Researcher: The target is a bacterial Mth938-like domain-containing protein: MRPGPETGPAACYGGLMHIDSYEFGHIVIDGKSYRQDLLIWPGRILSDWWRAEGHLLQIVDVYEALAANPQVLVVGMGQPGRMQVDPALAAHLKDQGVELIALPTREACQFINRLEGKRRLAAALHLTC

The starting binder is an antibody Fv: VH: QVQLVQSGAEVKKPGESVKVSCKASGYTDNIYFIHWVRQAPGQGLEWMGWIYISSGFTQYNEKFKGRVTITADKSTSTAYMELSSLRSEDTAVYYCARRIRSGGYWGQGTTVTVSS VL: DIQMTQSPSSLSASVGDRVTITCKASQNVDDYLAWYQQKPGKAPKLLISSATSLQSGVPSRFSGSGSGTDFTLTISSLQPEDFATYFCQQLDKSPYTFGQGTKVEIK

How does it sit?

Modeller: All structures and binding effects here are computed, not measured. Numbering runs sequentially along each chain; H: and L: mark the antibody's heavy and light chains, and unprefixed residues are the target's. CDR-H1 and CDR-H2 cover the helical patch of Val60, Tyr63 and Glu64. CDR-H3 and the light chain meet the loop from Asp48 to His55.

Researcher: What happens with asparagine in place of H:Phe33, glycine in place of H:Ser55 and threonine in place of L:Asp30?

Modeller: H:Phe33 rests on Ala52 and Val60, and H:Ser55 on Tyr63. L:Asp30 hydrogen-bonds to His55 and forms a salt bridge with Arg82. The design shows a large predicted loss, with no reliable pose. Giving up nonpolar packing and a charge pair together may be too much, but no single change can be blamed.

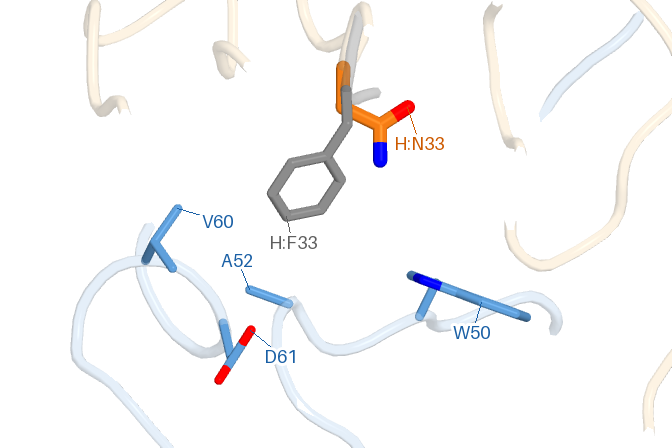
Asparagine in place of H:Phe33, overlaid on the earlier pose near Ala52 and Val60, with the old side chain gray, the new one orange and target residues blue. In every panel, a dashed line is a polar contact in that particular model; the text counts only contacts that most of the models share.

Researcher: And threonine in place of H:Ile100?

Modeller: That CDR-H3 isoleucine lies against Asp48. The result is a predicted gain, making this the best design so far. Threonine only grazes Asp48 and Trp50, while H:Phe57 picks up Tyr63. A smaller, polar side chain probably suits the neighboring carboxylate better.

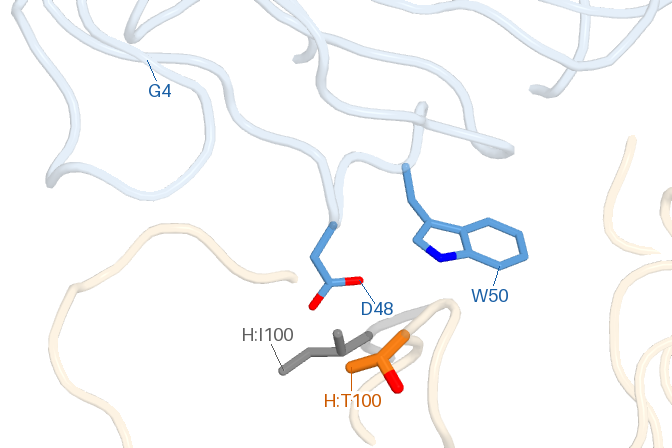
Threonine in place of H:Ile100, with Asp48 and Trp50.

Researcher: What about lysine in place of H:Gly103 with threonine in place of L:Ser94?

Modeller: H:Gly103 has no lasting target contact, and L:Ser94 hydrogen-bonds to Glu53. Together they give a predicted gain, and both carry forward. Threonine keeps the bond and lysine brushes Asp48. L:Tyr96 gains packing on Trp50, though H:Arg101 loses it and H:Tyr52 stops packing on Glu64. Positive charge near Asp48 may help, but the credit cannot be divided.

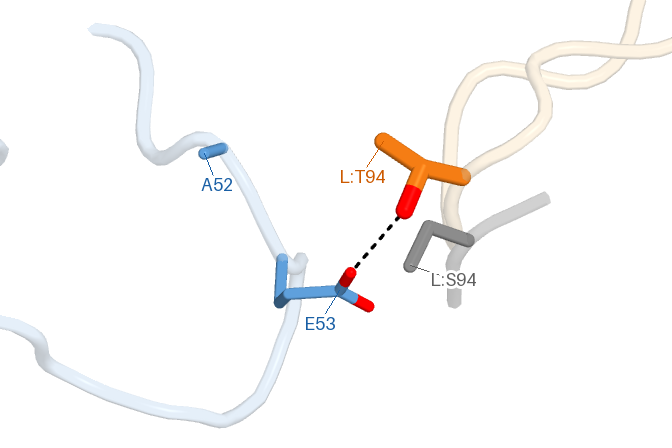
Threonine in place of L:Ser94, with Ala52 and Glu53.

Researcher: Leucine in place of H:Phe57?

Modeller: This CDR-H2 ring spans Ile59, Val60 and Tyr63. Predicted binding is essentially unchanged, so phenylalanine stays. Leucine reaches only Val60, which suggests the ring's wider coverage adds little.

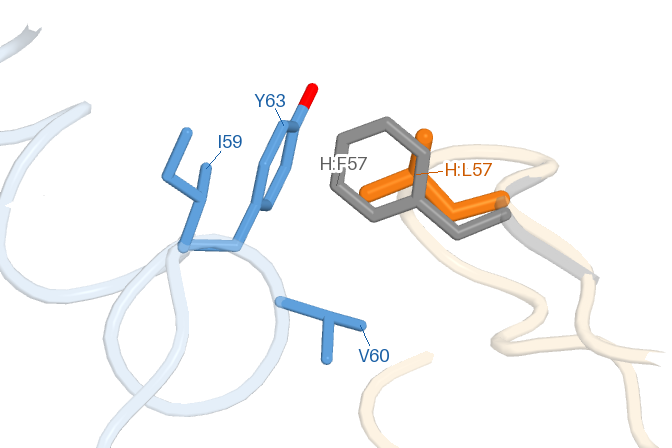
Leucine in place of H:Phe57, with Ile59, Val60 and Tyr63.

Researcher: How does isoleucine in place of H:Ser55 fare?

Modeller: The serine sits against Tyr63, and replacing it brings a predicted loss. Isoleucine still meets Tyr63, but H:Tyr52 loses its packing there, and both H:Tyr52 and H:Trp50 come off Val60. The branched side chain seems to displace its neighbors, and new contacts at Gln36, Asp48 and Trp50 do not compensate.

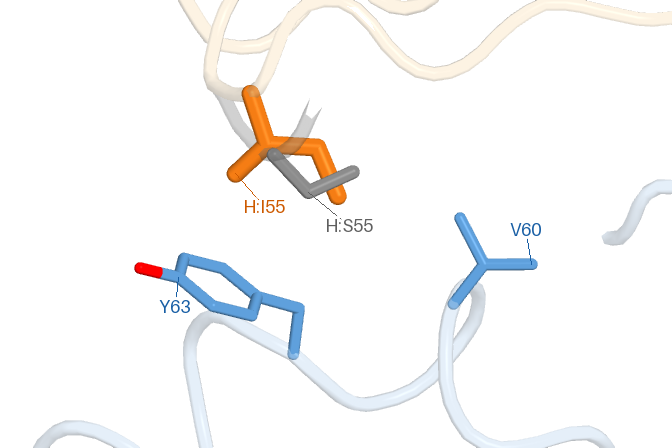
Isoleucine in place of H:Ser55, with Val60 and Tyr63.

Researcher: And tryptophan in place of H:Ser54?

Modeller: H:Ser54 hydrogen-bonds to Glu64. A large predicted loss follows, and the complex has no dependable pose. The indole probably cannot fit where a small hydroxyl meets the helix.

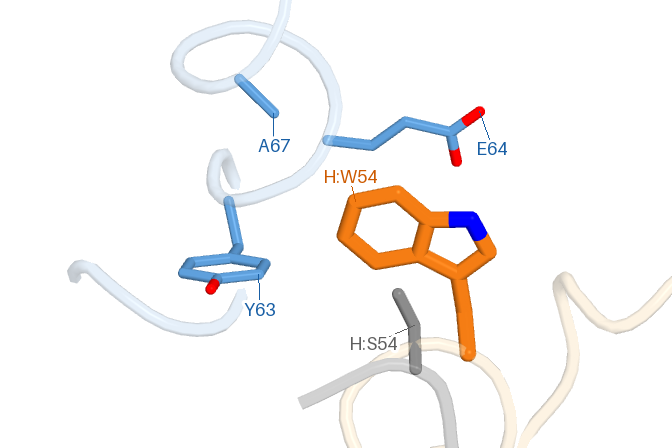
Tryptophan in place of H:Ser54, with Tyr63, Glu64 and Ala67.

Researcher: Suppose we have tyrosine in place of H:Ser55 and arginine in place of H:Ser102.

Modeller: H:Ser55 touches Tyr63, while H:Ser102 bonds to Asp48 through both backbone and side chain. The predicted loss is large, leaving no trustworthy pose. Arginine could pair with aspartate in principle, but either bulky replacement may crowd its site.

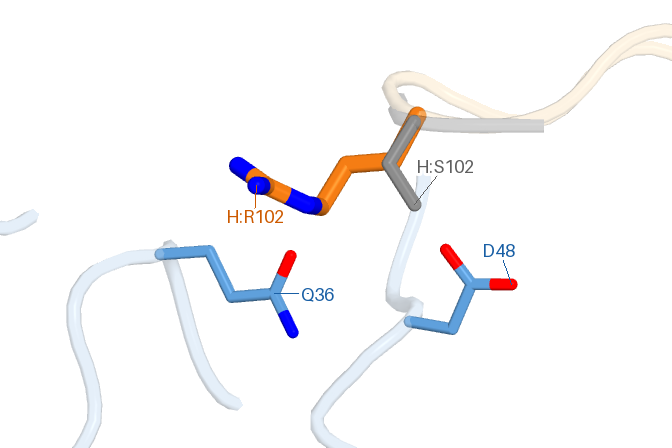
Arginine in place of H:Ser102, with Gln36 and Asp48.

Researcher: What does arginine in place of H:Asp29 do?

Modeller: In the best design so far, this CDR-H1 aspartate forms a salt bridge with Arg44. Reversing its charge gives a predicted loss. The new arginine lies near Arg44, and H:Arg101 now sits near Arg51, so repulsion replacing attraction is the likely cause.

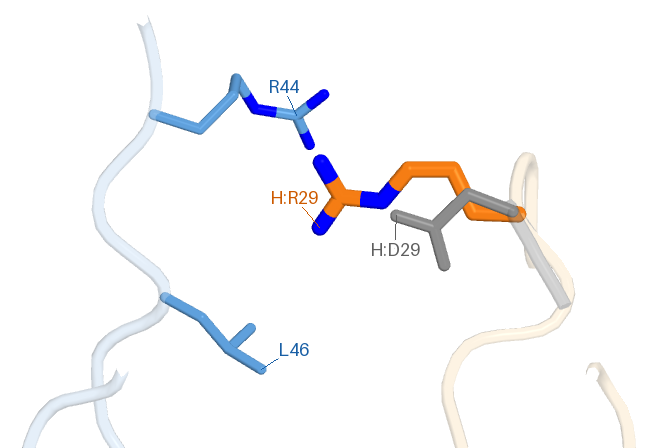
Arginine in place of H:Asp29, with Arg44 and Leu46.

Researcher: Take phenylalanine in place of H:Ser54, asparagine in place of H:Ser102 and histidine in place of L:Asp92.

Modeller: The serines bond to Glu64 and Asp48 respectively, and L:Asp92 makes a backbone-to-backbone bond with Gly54. This design suffers a large predicted loss, and its placement is uncertain. A ring replacing H:Ser54 could suffice, judging by tryptophan, so little can be said about the other changes.

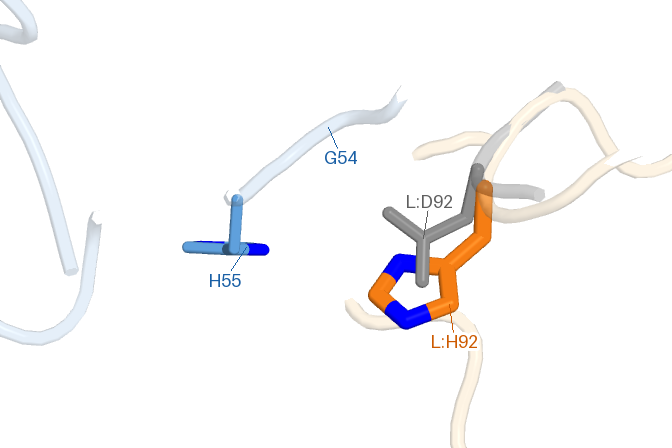
Histidine in place of L:Asp92, overlaid on the earlier pose near Gly54 and His55.

Researcher: What about glutamate in place of H:Asp29?

Modeller: The aspartate pairs with Arg44. There is no appreciable predicted gain or loss, and aspartate stays. Glutamate keeps the salt bridge, so charge appears to matter more than length.

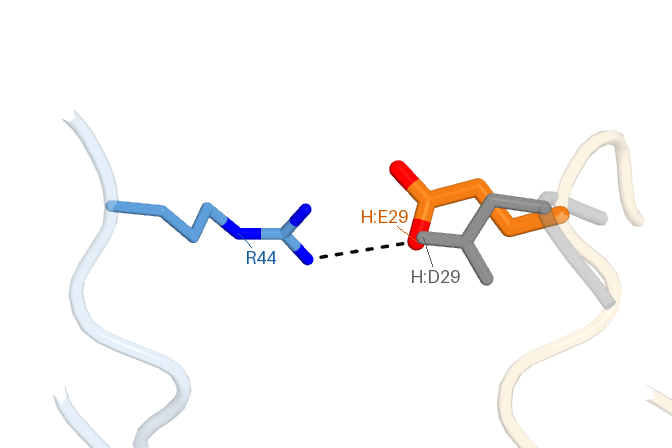
Glutamate in place of H:Asp29, with Arg44.

Researcher: And phenylalanine in place of H:Ser54 with aspartate in place of H:Arg101?

Modeller: H:Ser54 bonds to Glu64, and the backbone of H:Arg101 to Asp48. The pair produces a large predicted loss, with no clear docking position. Aspartate may be repelled by Asp37 and Asp48, but the ring replacing H:Ser54 could again be enough.

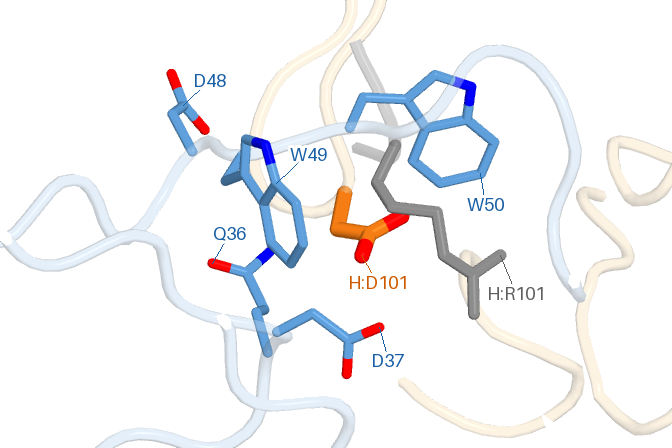
Aspartate in place of H:Arg101, with Gln36, Asp37, Asp48 and Trp50.

Researcher: How about phenylalanine in place of H:Arg99?

Modeller: That CDR-H3 arginine leans on Trp50. The change earns a predicted gain and joins the best design so far. Phenylalanine also contacts Trp50, although H:Ser102 loses its backbone bond to Asp48. A neutral ring probably packs against the indole at less cost than a charged, flexible chain.

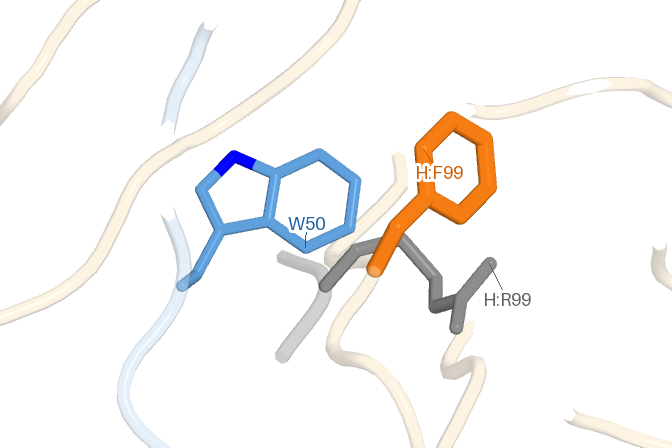
Phenylalanine in place of H:Arg99, with Trp50.

Researcher: Leucine in place of H:Tyr52?

Modeller: The tyrosine lies across Val60, Tyr63 and Glu64, and hydrogen-bonds to Glu64. Here the outcome is a predicted loss. Leucine retains only Val60, apparently lacking the reach and the hydroxyl to engage the rest of the helix.

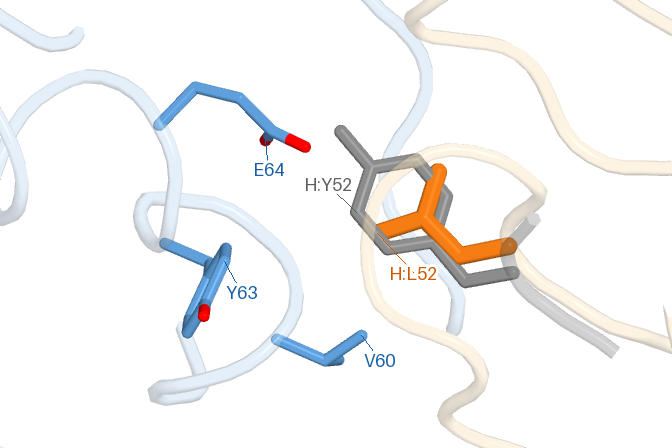
Leucine in place of H:Tyr52, with Val60, Tyr63 and Glu64.

Researcher: What happens with aspartate in place of H:Phe57?

Modeller: The ring currently touches Val60 and Tyr63. Aspartate yields a predicted gain and carries forward. It contacts only Val60, while L:Thr94 gains packing on Glu53. As with leucine, the ring seems dispensable, but the contacts do not explain why aspartate does better.

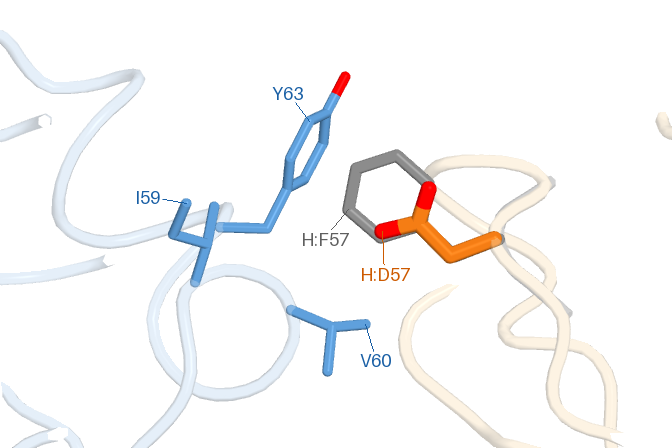
Aspartate in place of H:Phe57, with Ile59, Val60 and Tyr63.

Researcher: Consider glutamine in place of H:Asp29, glycine in place of H:Ser55 and tryptophan in place of L:Tyr96.

Modeller: H:Asp29 pairs with Arg44 and H:Ser55 meets Tyr63. L:Tyr96 rests on Trp50 and bonds to the backbone of Ala52. The combination gives a large predicted loss. Glutamine and glycine hardly reach their partners, and tryptophan keeps Trp50 but drops the backbone bond. H:Tyr52 also releases Glu64 and H:Phe33 leaves Trp50, despite new contacts at Tyr63 and Ala52. The lost polar interactions probably add up, though their shares are unknown.

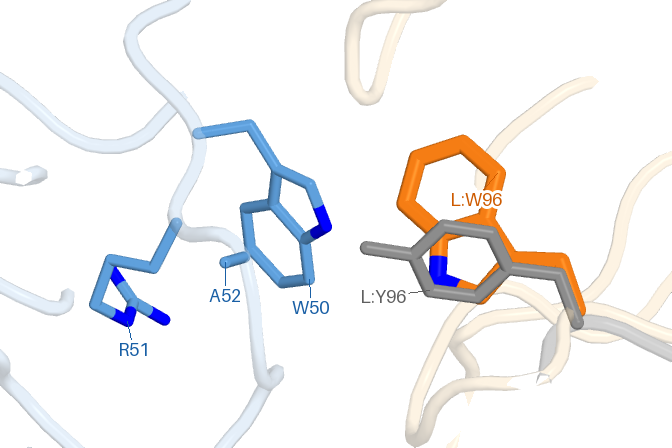
Tryptophan in place of L:Tyr96, with Trp50, Arg51 and Ala52.

Researcher: And leucine in place of H:Ile53, tyrosine in place of H:Phe99 and phenylalanine in place of L:Leu33?

Modeller: Of these, only H:Phe99 steadily touches the target, at Trp50. The design shows a predicted gain, and all three changes are kept. Tyrosine stays on Trp50, and the other two still make no lasting contact. H:Phe33 gains packing on Ala52, and L:Tyr96 a hydrogen bond to Trp50. The loops may settle differently, but no change is isolated.

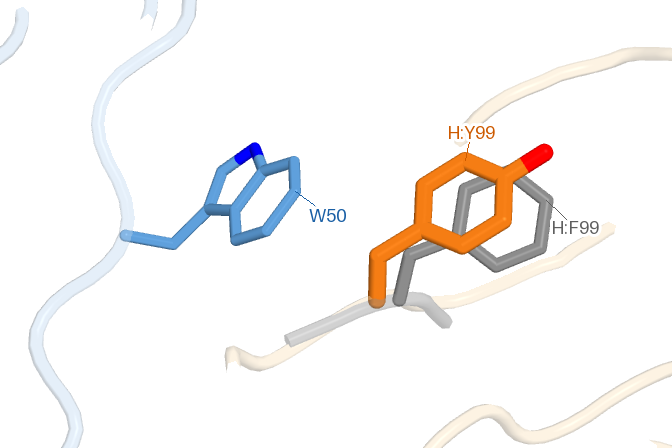
Tyrosine in place of H:Phe99, with Trp50.

Researcher: Which design is best overall?

Modeller: That one, with a large predicted gain over the start and a confidently modelled interface. Its sequence is: VH: QVQLVQSGAEVKKPGESVKVSCKASGYTDNIYFIHWVRQAPGQGLEWMGWIYLSSGDTQYNEKFKGRVTITADKSTSTAYMELSSLRSEDTAVYYCARYTRSKGYWGQGTTVTVSS VL: DIQMTQSPSSLSASVGDRVTITCKASQNVDDYFAWYQQKPGKAPKLLISSATSLQSGVPSRFSGSGSGTDFTLTISSLQPEDFATYFCQQLDKTPYTFGQGTKVEIK

It carries H:Leu53, H:Asp57, H:Tyr99, H:Thr100, H:Lys103, L:Phe33 and L:Thr94.

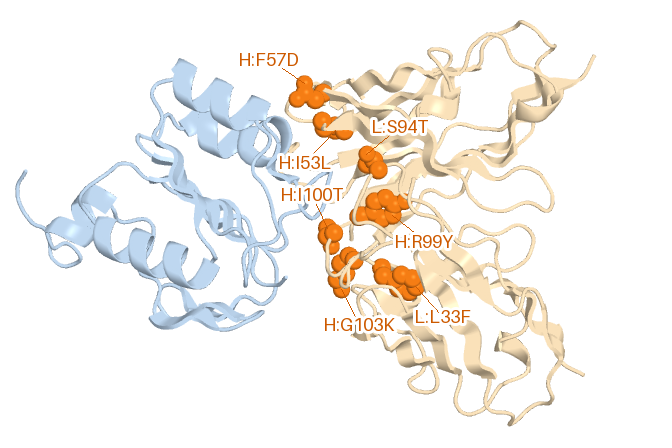
The final complex, with the target pale blue, the binder pale orange and side chains that differ from the start as orange spheres.

Researcher: What does this target want from a binder?

Modeller: The predictions favor aromatic packing around Trp50, from H:Tyr99 alongside H:Phe33 and L:Tyr96, and small hydroxyl side chains facing Asp48, as in H:Thr100 and H:Ser102. At the helix, they favor H:Tyr52 and H:Ser54 bonding to Glu64, a small H:Ser55 beside Tyr63, and H:Asp57 over a ring. Arg44 suits an acid of either length at heavy position 29.

In the final model, L:Asp30 and L:Asp92 engage His55 and Arg82, L:Tyr32 bonds to Asp37 and Arg51, and L:Thr94 to Glu53, though none is tested alone.

The predictions argue against bulk at heavy positions 54 and 55, leucine in place of H:Tyr52, and positive charge facing Arg44.